Substitutions in a minibinder against an NTF2-related export protein

The target was an NTF2-related export protein from Rhabditomorpha: MATDLDRLDEEICKEASSFTKIFYDAMDRKRDKINYLYCDSGSTLVWNGNAVSGCDNIFKFISSLPETDHHLVSVDVQRVNAGLPGSPDLLTVTTAGNVTLGGTVHGFTHTFILMIEDGKYKVRSERFRYVD

The starting design was a minibinder of 73 residues: SRLRRVAEEILEVARRYGKESLVREPLERFVERAERRGIEEIAAAHLSEILAIMRRFGPPYINGIHFRIFDDQ

Computed backbone of the complex, before any changes:
């Protein structure tokens, strides 16, 4: 029982680690590619309380931000509705750390709800906040 | 401390669903590691987001909850 839970946890952690590496690499160094990481069927962003809907609008918003450099301190992942029939497979990924944005360093938290679209986990919704 | 206050709120939510025994030990380890590394403010913000998710999704989320900090040793 504990071994099976450990195995599932490891797989989910690998998926979250892969996603966060790709996401922050895109945000920091390949921002013109970040649109590929969002659900085409619908996605939302809340950035420091500012709500943005739709992958095109999110891409425009992110493109308007200064250059970023993210440093992660913590990452947690949990599969929501694991083992519940009829529910869509969702991953919640929460990260926290420091970001340099336009030369200013901020602490941050970032939460993603990921859904499979076209065989890959994509951002269905996200929330990002500075830590004051 | 703010970190310990948020951790107590997490335990209170877990307790309400009868899940305290699942959550307590991993959470205490997370808090202690955060204190040792001097990252209490970031850790508190991280736990605040987890608390919000716990309130939103309840037992389906809580049943598999984990708390992780990157280990740079």
């Amino acid at each position: 029982m504990a071994t099976d839970l450990d195995r599932l946890d490891e797989e989910i952690c690998k998926e979250a680690s892969s996603f966060t590496k790709i996401f922050y690499d895109a945000m920091d160094r390949k921002r013109d590619k970040i649109n590929y990481l969002y659900c085409d069927s619908g996605s939302t962003l809340v950035w420091n309380g500012n709500a943005v809907s739709g992958c095109d609008n999110i891409f425009k918003f992110i493109s308007s931000l200064p250059e970023t450099d993210h440093h992660l301190v913590s990452v947690d992942v949990q599969r929501v509705n694991a083992g519940l029939p009829g529910s869509p497979d969702l991953l919640t990924v929460t990260t926290a750390g420091n970001v340099t944005l336009g030369g200013t360093v901020h602490g941050f938290t970032h939460t993603f709800i990921l859904m499979i679209e076209d065989g890959k986990y994509k951002v269905r919704s996200e929330r990002f906040r500075y830590v004051d | 401390s703010r970190l310990r206050r948020v951790a107590e709120e997490i335990l209170e939510v877990a307790r309400r669903y009868g899940k305290e025994s699942l959550v307590r030990e991993p959470l205490e380890r997370f808090v202690e590691r955060a204190e040792r590394r001097g990252i209490e403010e970031i850790a508190a913000a991280h736990l605040s987001e987890i608390l919000a998710i716990m309130r939103r999704f309840g037992p389906p989320y809580i049943n598999g909850i984990h708390f992780r900090i990157f280990d740079d040793q």

The site lay mostly on the target's beta strands, combining nonpolar residues such as Val73 and Ala96 with several threonines and the charged Asp76 and Arg127. The binder laid its third helix across this surface, presenting Ile42, Ala45, His46, Glu49, Ile53 and Phe57, while a loop near its C-terminus ran beside target residues 73 to 76. All effects on binding described here, like the structures, came from a prediction model and were not measured in a laboratory.

Each variant was made from the current lead, the best design up to that point, and compared with it. Substituted residues always belong to the binder.

The first variant combined Gly64 to Asp with Phe67 to His, and it ranked worse. Gly64 had only grazed target Gln78, and Phe67 had only grazed target Asp76. The variant could not be placed reliably on the target, and such light contacts did not explain the decline.

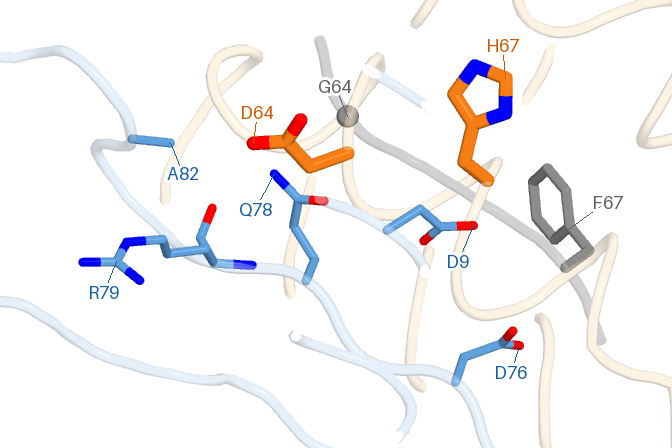
Gly64 to Asp and Phe67 to His, laid onto the earlier pose near target Asp76 and Gln78, with old side chains gray, new ones orange and target residues blue. Throughout, dashed lines are the polar contacts of just the one model drawn; a bond that most other predictions lack is treated as absent in the text.

His46 to Gln with Phe70 to Tyr left computed binding about the same. His46 had hydrogen bonded to target Ser74 and Asp76, whereas Gln46 bonded to Ser74 and Thr94. Tyr70 kept the backbone hydrogen bond to target Val73, and the binder's loop gained bonds to target Ser74 and Val77. One polar network may simply have replaced another. The starting design remained the current lead.

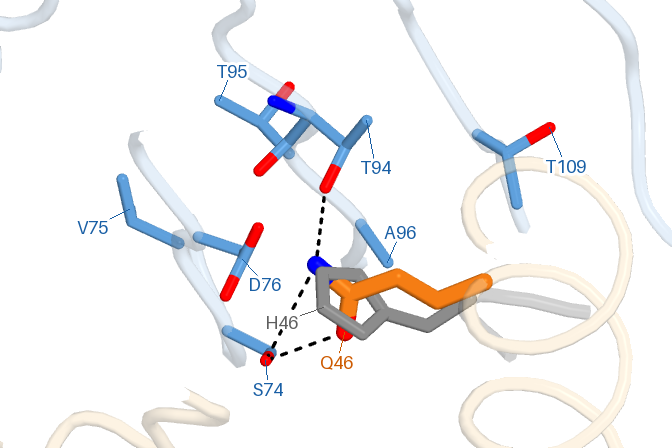
His46 to Gln among target Ser74, Asp76, Thr94 and Ala96.

Ile42 to Lys was expected to reduce affinity. The isoleucine had rested against target Ala96, Gly97, Gly107 and Val131. No dependable pose emerged for the variant, but this nonpolar patch probably offered nothing to repay the cost of stripping water from a charged amine.

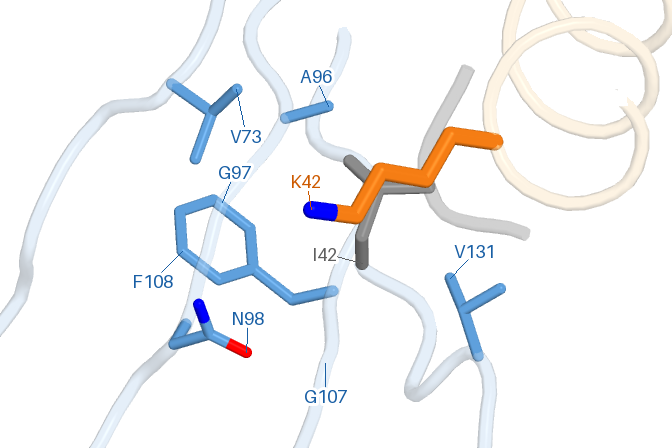
Ile42 to Lys beside target Ala96, Gly97, Gly107 and Val131.

A variant carrying Glu49 to Trp, Ile53 to Gln and Arg68 to His was expected to be a weaker binder. Glu49 and Arg68 had formed salt bridges with target Arg127 and Asp76, respectively, and Ile53 had touched target Thr92 and Thr111. Losing those charge pairs was a plausible cause, although the new pose was uncertain and no substitution could be singled out.

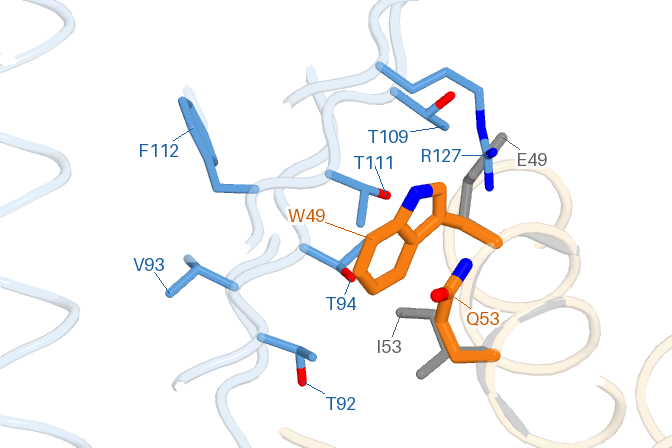
Glu49 to Trp and Ile53 to Gln, laid onto the earlier pose near target Thr92, Thr111 and Arg127.

Phe70 to Ala was predicted to be harmless, ranking about level with the current lead, and was not kept. Phe70 had lain against target Val73 and Val75 and made a backbone hydrogen bond with Val73. Such a bond needs no particular side chain, so the ring may have been dispensable, though the model could not position this variant with confidence.

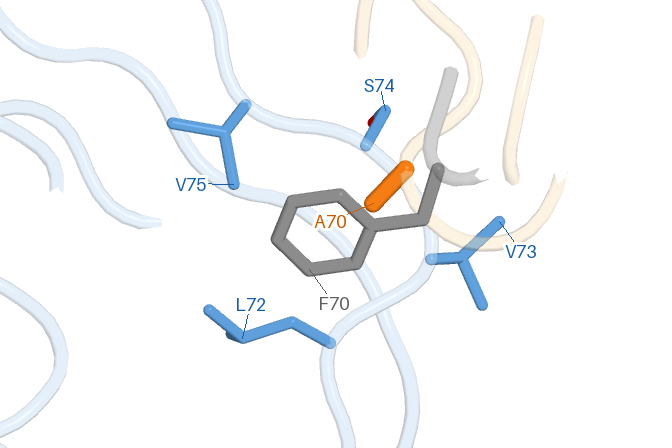
Phe70 to Ala next to target Val73 and Val75.

Together, His66 to Arg, Ile69 to Phe and Phe70 to Val were expected to enhance affinity. Arg66 formed a salt bridge with target Asp9, which the histidine had scarcely reached, and Phe69 turned a glancing contact with target Val73 into packing. Val70 kept the backbone bond and touched target Leu72, Val73, Ser74 and Val75. Valine favors an extended backbone, which may suit a segment running beside a strand. The credit could not be divided, and all three entered the current lead.

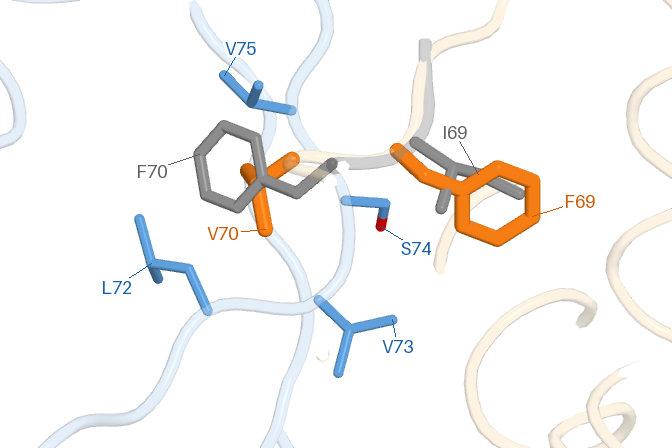
Phe70 to Val and Ile69 to Phe along target Leu72, Val73, Ser74 and Val75.

Gln73 to Arg made no appreciable difference to the ranking and was not carried forward. This was the binder's last residue, and neither side chain held a lasting contact with the target.

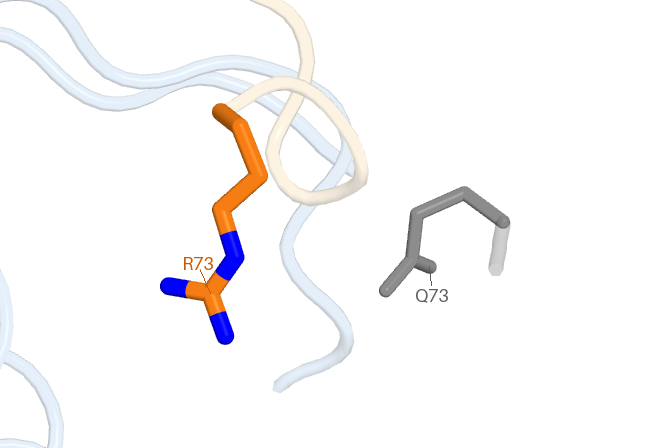
Gln73 to Arg, with the old binder laid onto the new pose and no target residue near enough to draw.

With Glu49 to Trp alone, computed binding went down sharply. The glutamate had touched target Thr109, hydrogen bonded to Thr111 and paired with Arg127. A bulky, neutral indole cannot replace that salt bridge and may also have crowded the site, though there was no trustworthy pose to confirm this.

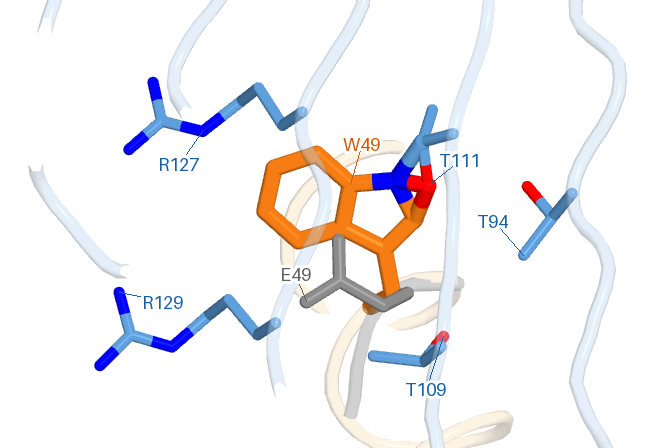
Glu49 to Trp facing target Thr109, Thr111 and Arg127.

The combination of Ala45 to Asn, Phe67 to Arg and Arg68 to Trp ranked far worse. Ala45 had sat against target Val131, while the backbone of binder residues 67 and 68 had hydrogen bonded to the target strand at Val75 and Asp76. Either the helix or the loop could have been disturbed, and the uncertain structure did not distinguish them.

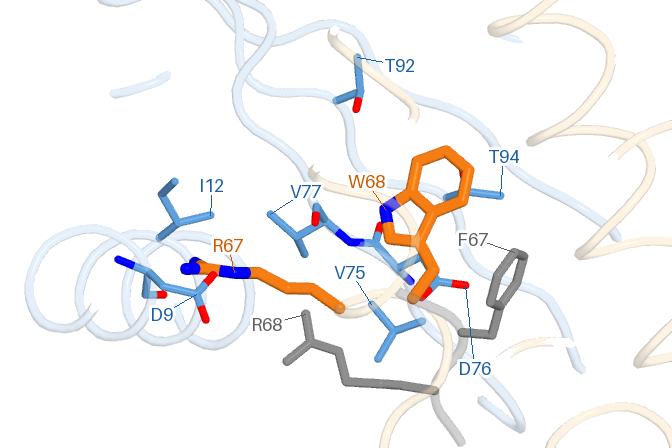
Arg68 to Trp and Phe67 to Arg, laid onto the earlier pose near target Val75, Asp76 and Val77.

His46 to Ile was predicted to be harmful. The histidine had hydrogen bonded to target Ser74 and Asp76 and also touched Val75, Thr94 and Ala96. Isoleucine retained only the Ala96 contact. Since glutamine had been tolerated in an earlier pair, this position appeared to need a side chain capable of hydrogen bonding.

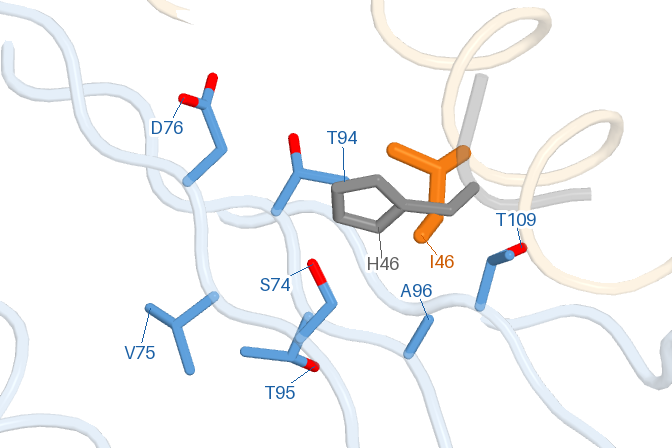
His46 to Ile near target Ser74, Asp76, Thr94 and Ala96.

Pairing Phe67 to Arg with Val70 to Leu was expected to give a much weaker binder. The original residues had tied the loop to target Asp76 and Val73 through backbone hydrogen bonds, and their replacements could not be located reliably. Both variants containing Arg67 had now fallen steeply, which cast suspicion on it without isolating it.

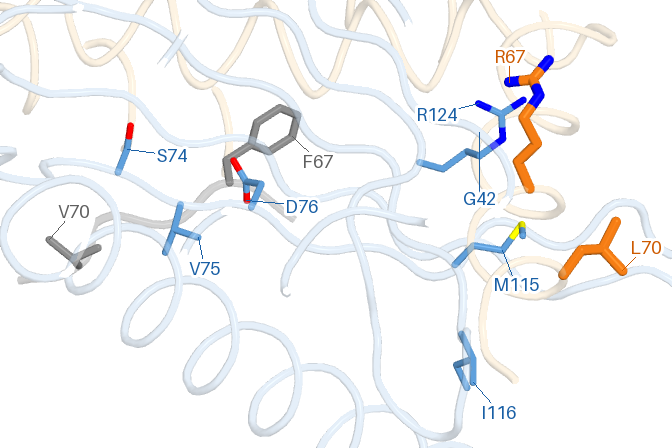
Val70 to Leu and Phe67 to Arg, laid onto the earlier pose with target Ser74, Val75 and Asp76.

Ile42 to Leu was expected to enhance affinity greatly, and it joined the current lead. Leucine kept the contacts with target Val73, Ala96, Gly97 and Val131 but gave up Gly107. Farther along the helix, binder Ile53 and Phe57 gained contact with target Thr92, while binder Gly64 lost a backbone bond to target Gln78. Moving the side chain's branch one carbon outward may have let the helix settle better, although the contacts alone did not account for so large a gain.

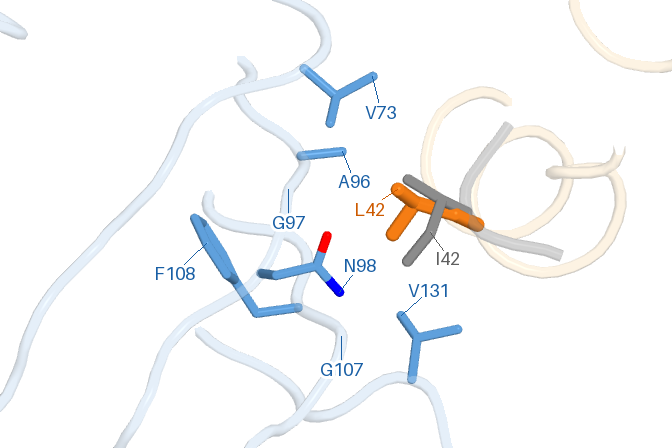
Ile42 to Leu against target Val73, Ala96, Gly97 and Val131.

Computed binding went up when Ile39 to Gln was combined with Ile53 to Leu, and both were carried forward. Residue 39 only brushed target Val73 before and after, and Leu53 kept target Thr111 while losing Thr92. Binder Glu41 gained contact with target Val131, and binder Gly64 recovered its bond to target Gln78. These shifts did not reveal which substitution mattered.

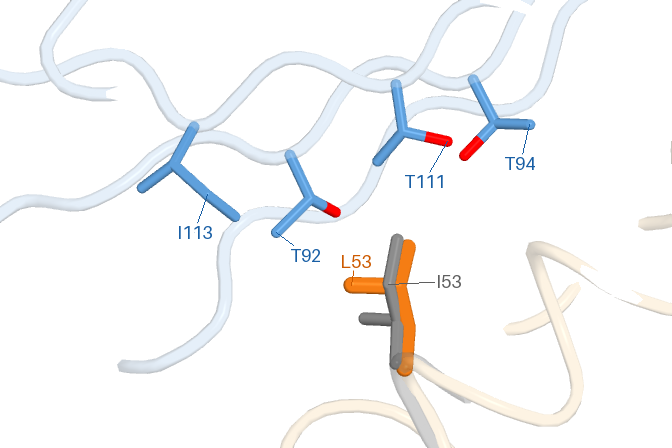
Ile53 to Leu near target Thr92, Thr111 and Ile113.

Gln39 to His, Leu42 to Phe and Glu49 to Lys were together predicted to be very harmful, and no reliable complex resulted. Lysine put a positive charge where glutamate had paired with target Arg127, and phenylalanine may have been too large for leucine's place by target Ala96 and Gly97. Either could have contributed, and His39 could not be ruled out.

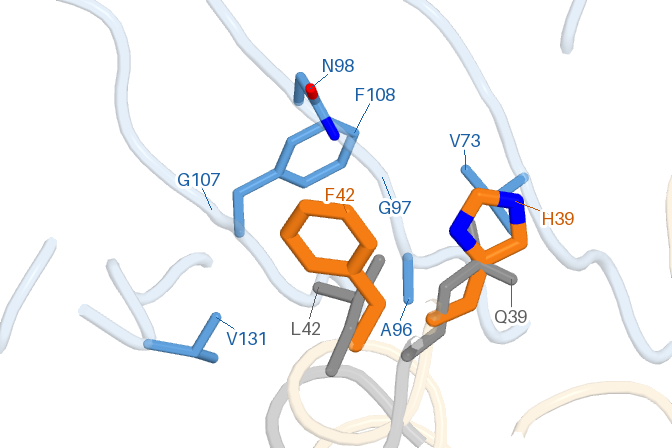
Leu42 to Phe and Gln39 to His beside target Val73, Ala96, Gly97 and Val131.

The reversal Leu42 to Ile ranked worse. Isoleucine held on to target Ala96 and Gly97 but lost Val73 and Val131, and binder His46 exchanged its hydrogen bond to target Asp76 for bonding to Thr94. Leucine had now outranked its isomer in two backgrounds, suggesting that shape mattered here as well as hydrophobicity.

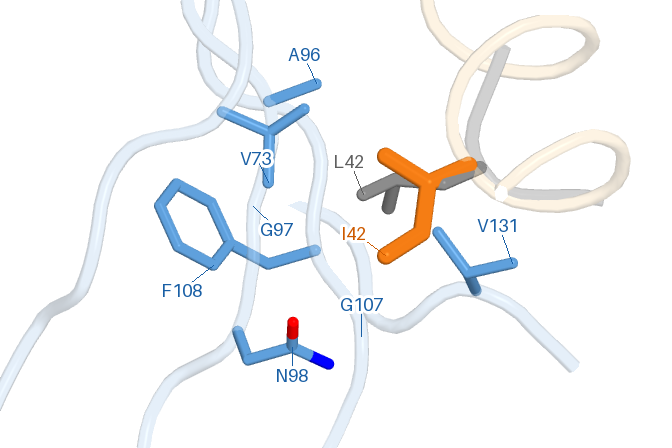
Leu42 to Ile among target Val73, Ala96, Gly97 and Val131.

Leu53 to Asp was predicted to be helpful, and this variant became the current lead. Packing against target Thr111 gave way to a salt bridge with target Arg127, already the partner of binder Glu49 one helical turn away. Binder Ile50 also gained contact with target Thr94. The added charge pair probably outweighed the costs, which included Glu49 losing its bond to target Thr111 and binder Arg56 lying near the like charge of Arg127.

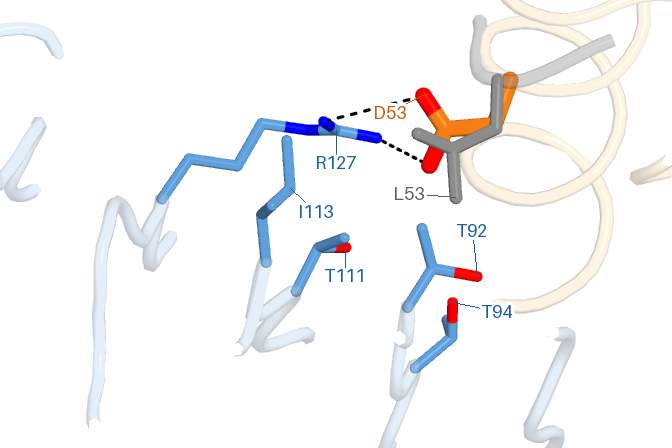
Leu53 to Asp near target Thr92, Thr111 and Arg127.

A variant with Leu42 to Met, Ala45 to Arg and Asp53 to Arg was expected to be a far weaker binder. Its placement was uncertain, but Arg53 reversed the charge facing target Arg127, and Arg45 added bulk where alanine had fitted against target Val131. Met42 also reshaped the side chain that had covered target Ala96, and these possible costs could not be separated.

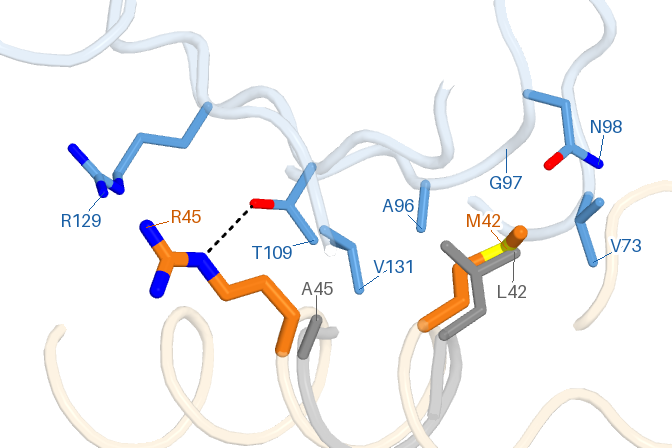
Leu42 to Met and Ala45 to Arg beside target Ala96, Arg129 and Val131.

Arg66 to Leu was expected to reduce affinity. Arginine had supplied a salt bridge to target Asp9 and a backbone hydrogen bond to target Asp76, whereas leucine merely leaned on target Asp6. This acidic neighborhood appeared to favor a positive side chain.

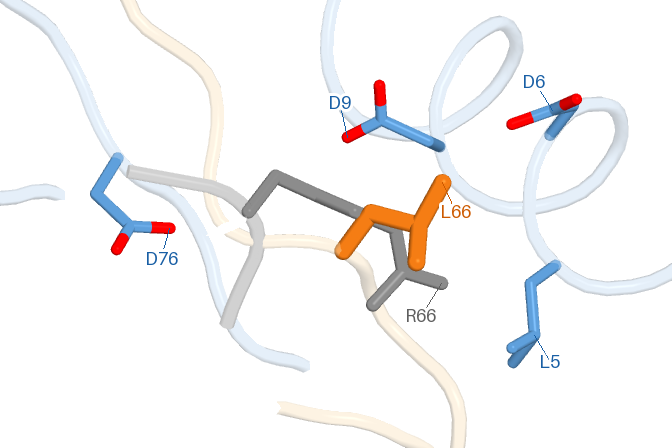
Arg66 to Leu near target Asp6, Asp9 and Asp76.

After Val70 to Ile, computed binding was essentially unchanged, and valine stayed. Isoleucine lost contact with target Ser74 but preserved the backbone bond to Val73 and the packing against Leu72, Val73 and Val75. The extra carbon seemed to add little.

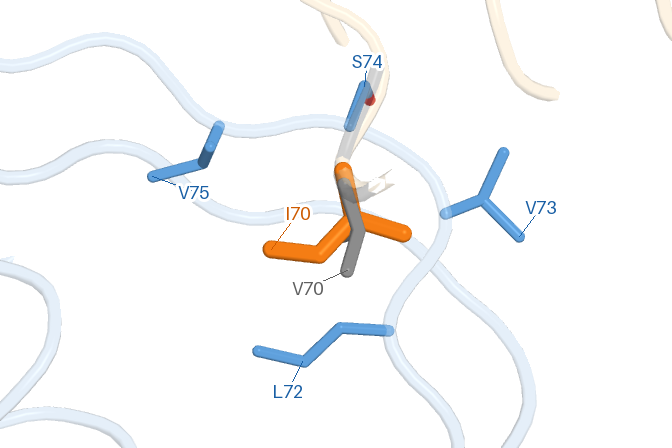
Val70 to Ile along target Leu72, Val73, Ser74 and Val75.

The best design overall was the one reached with Leu53 to Asp. It ranked far better than the start and had a confidently predicted interface. Its net substitutions were Ile39 to Gln, Ile42 to Leu, Ile53 to Asp, His66 to Arg, Ile69 to Phe and Phe70 to Val.

Its sequence was: SRLRRVAEEILEVARRYGKESLVREPLERFVERAERRGQEELAAAHLSEILADMRRFGPPYINGIRFRFVDDQ

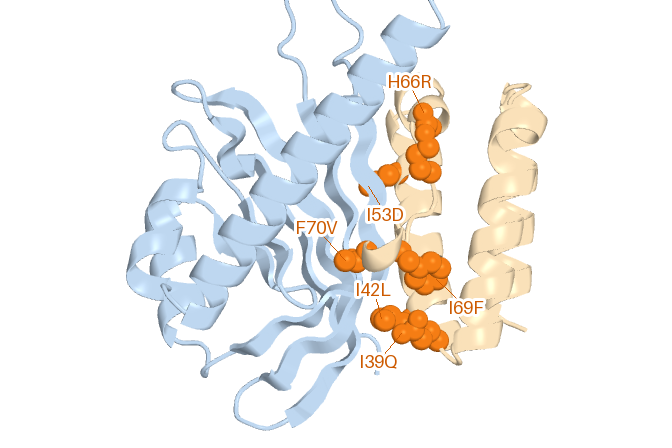
The whole final complex, with the target pale blue, the binder pale orange and side chains that differ from the start as orange spheres.

On the binder's third helix, the predictions favored leucine at 42 for the nonpolar patch around target Ala96, a hydrogen bonding residue such as histidine at 46 for target Ser74 and Asp76, and acidic residues at 49 and 53 for target Arg127. Alanine at 45 looked worth keeping, although it was only replaced alongside other substitutions. In the binder's loop, they favored arginine at 66 for target Asp9 and a backbone able to hydrogen bond along target residues 73 to 76, with valine or isoleucine serving about equally at 70.

The predictions argued against lysine or isoleucine at binder position 42, and against swapping the polar groups at 46, 49 or 66 for hydrophobic ones. On the less direct evidence of combined substitutions, they also disfavored a larger residue at 45 and a positive charge at 49, 53 or 67.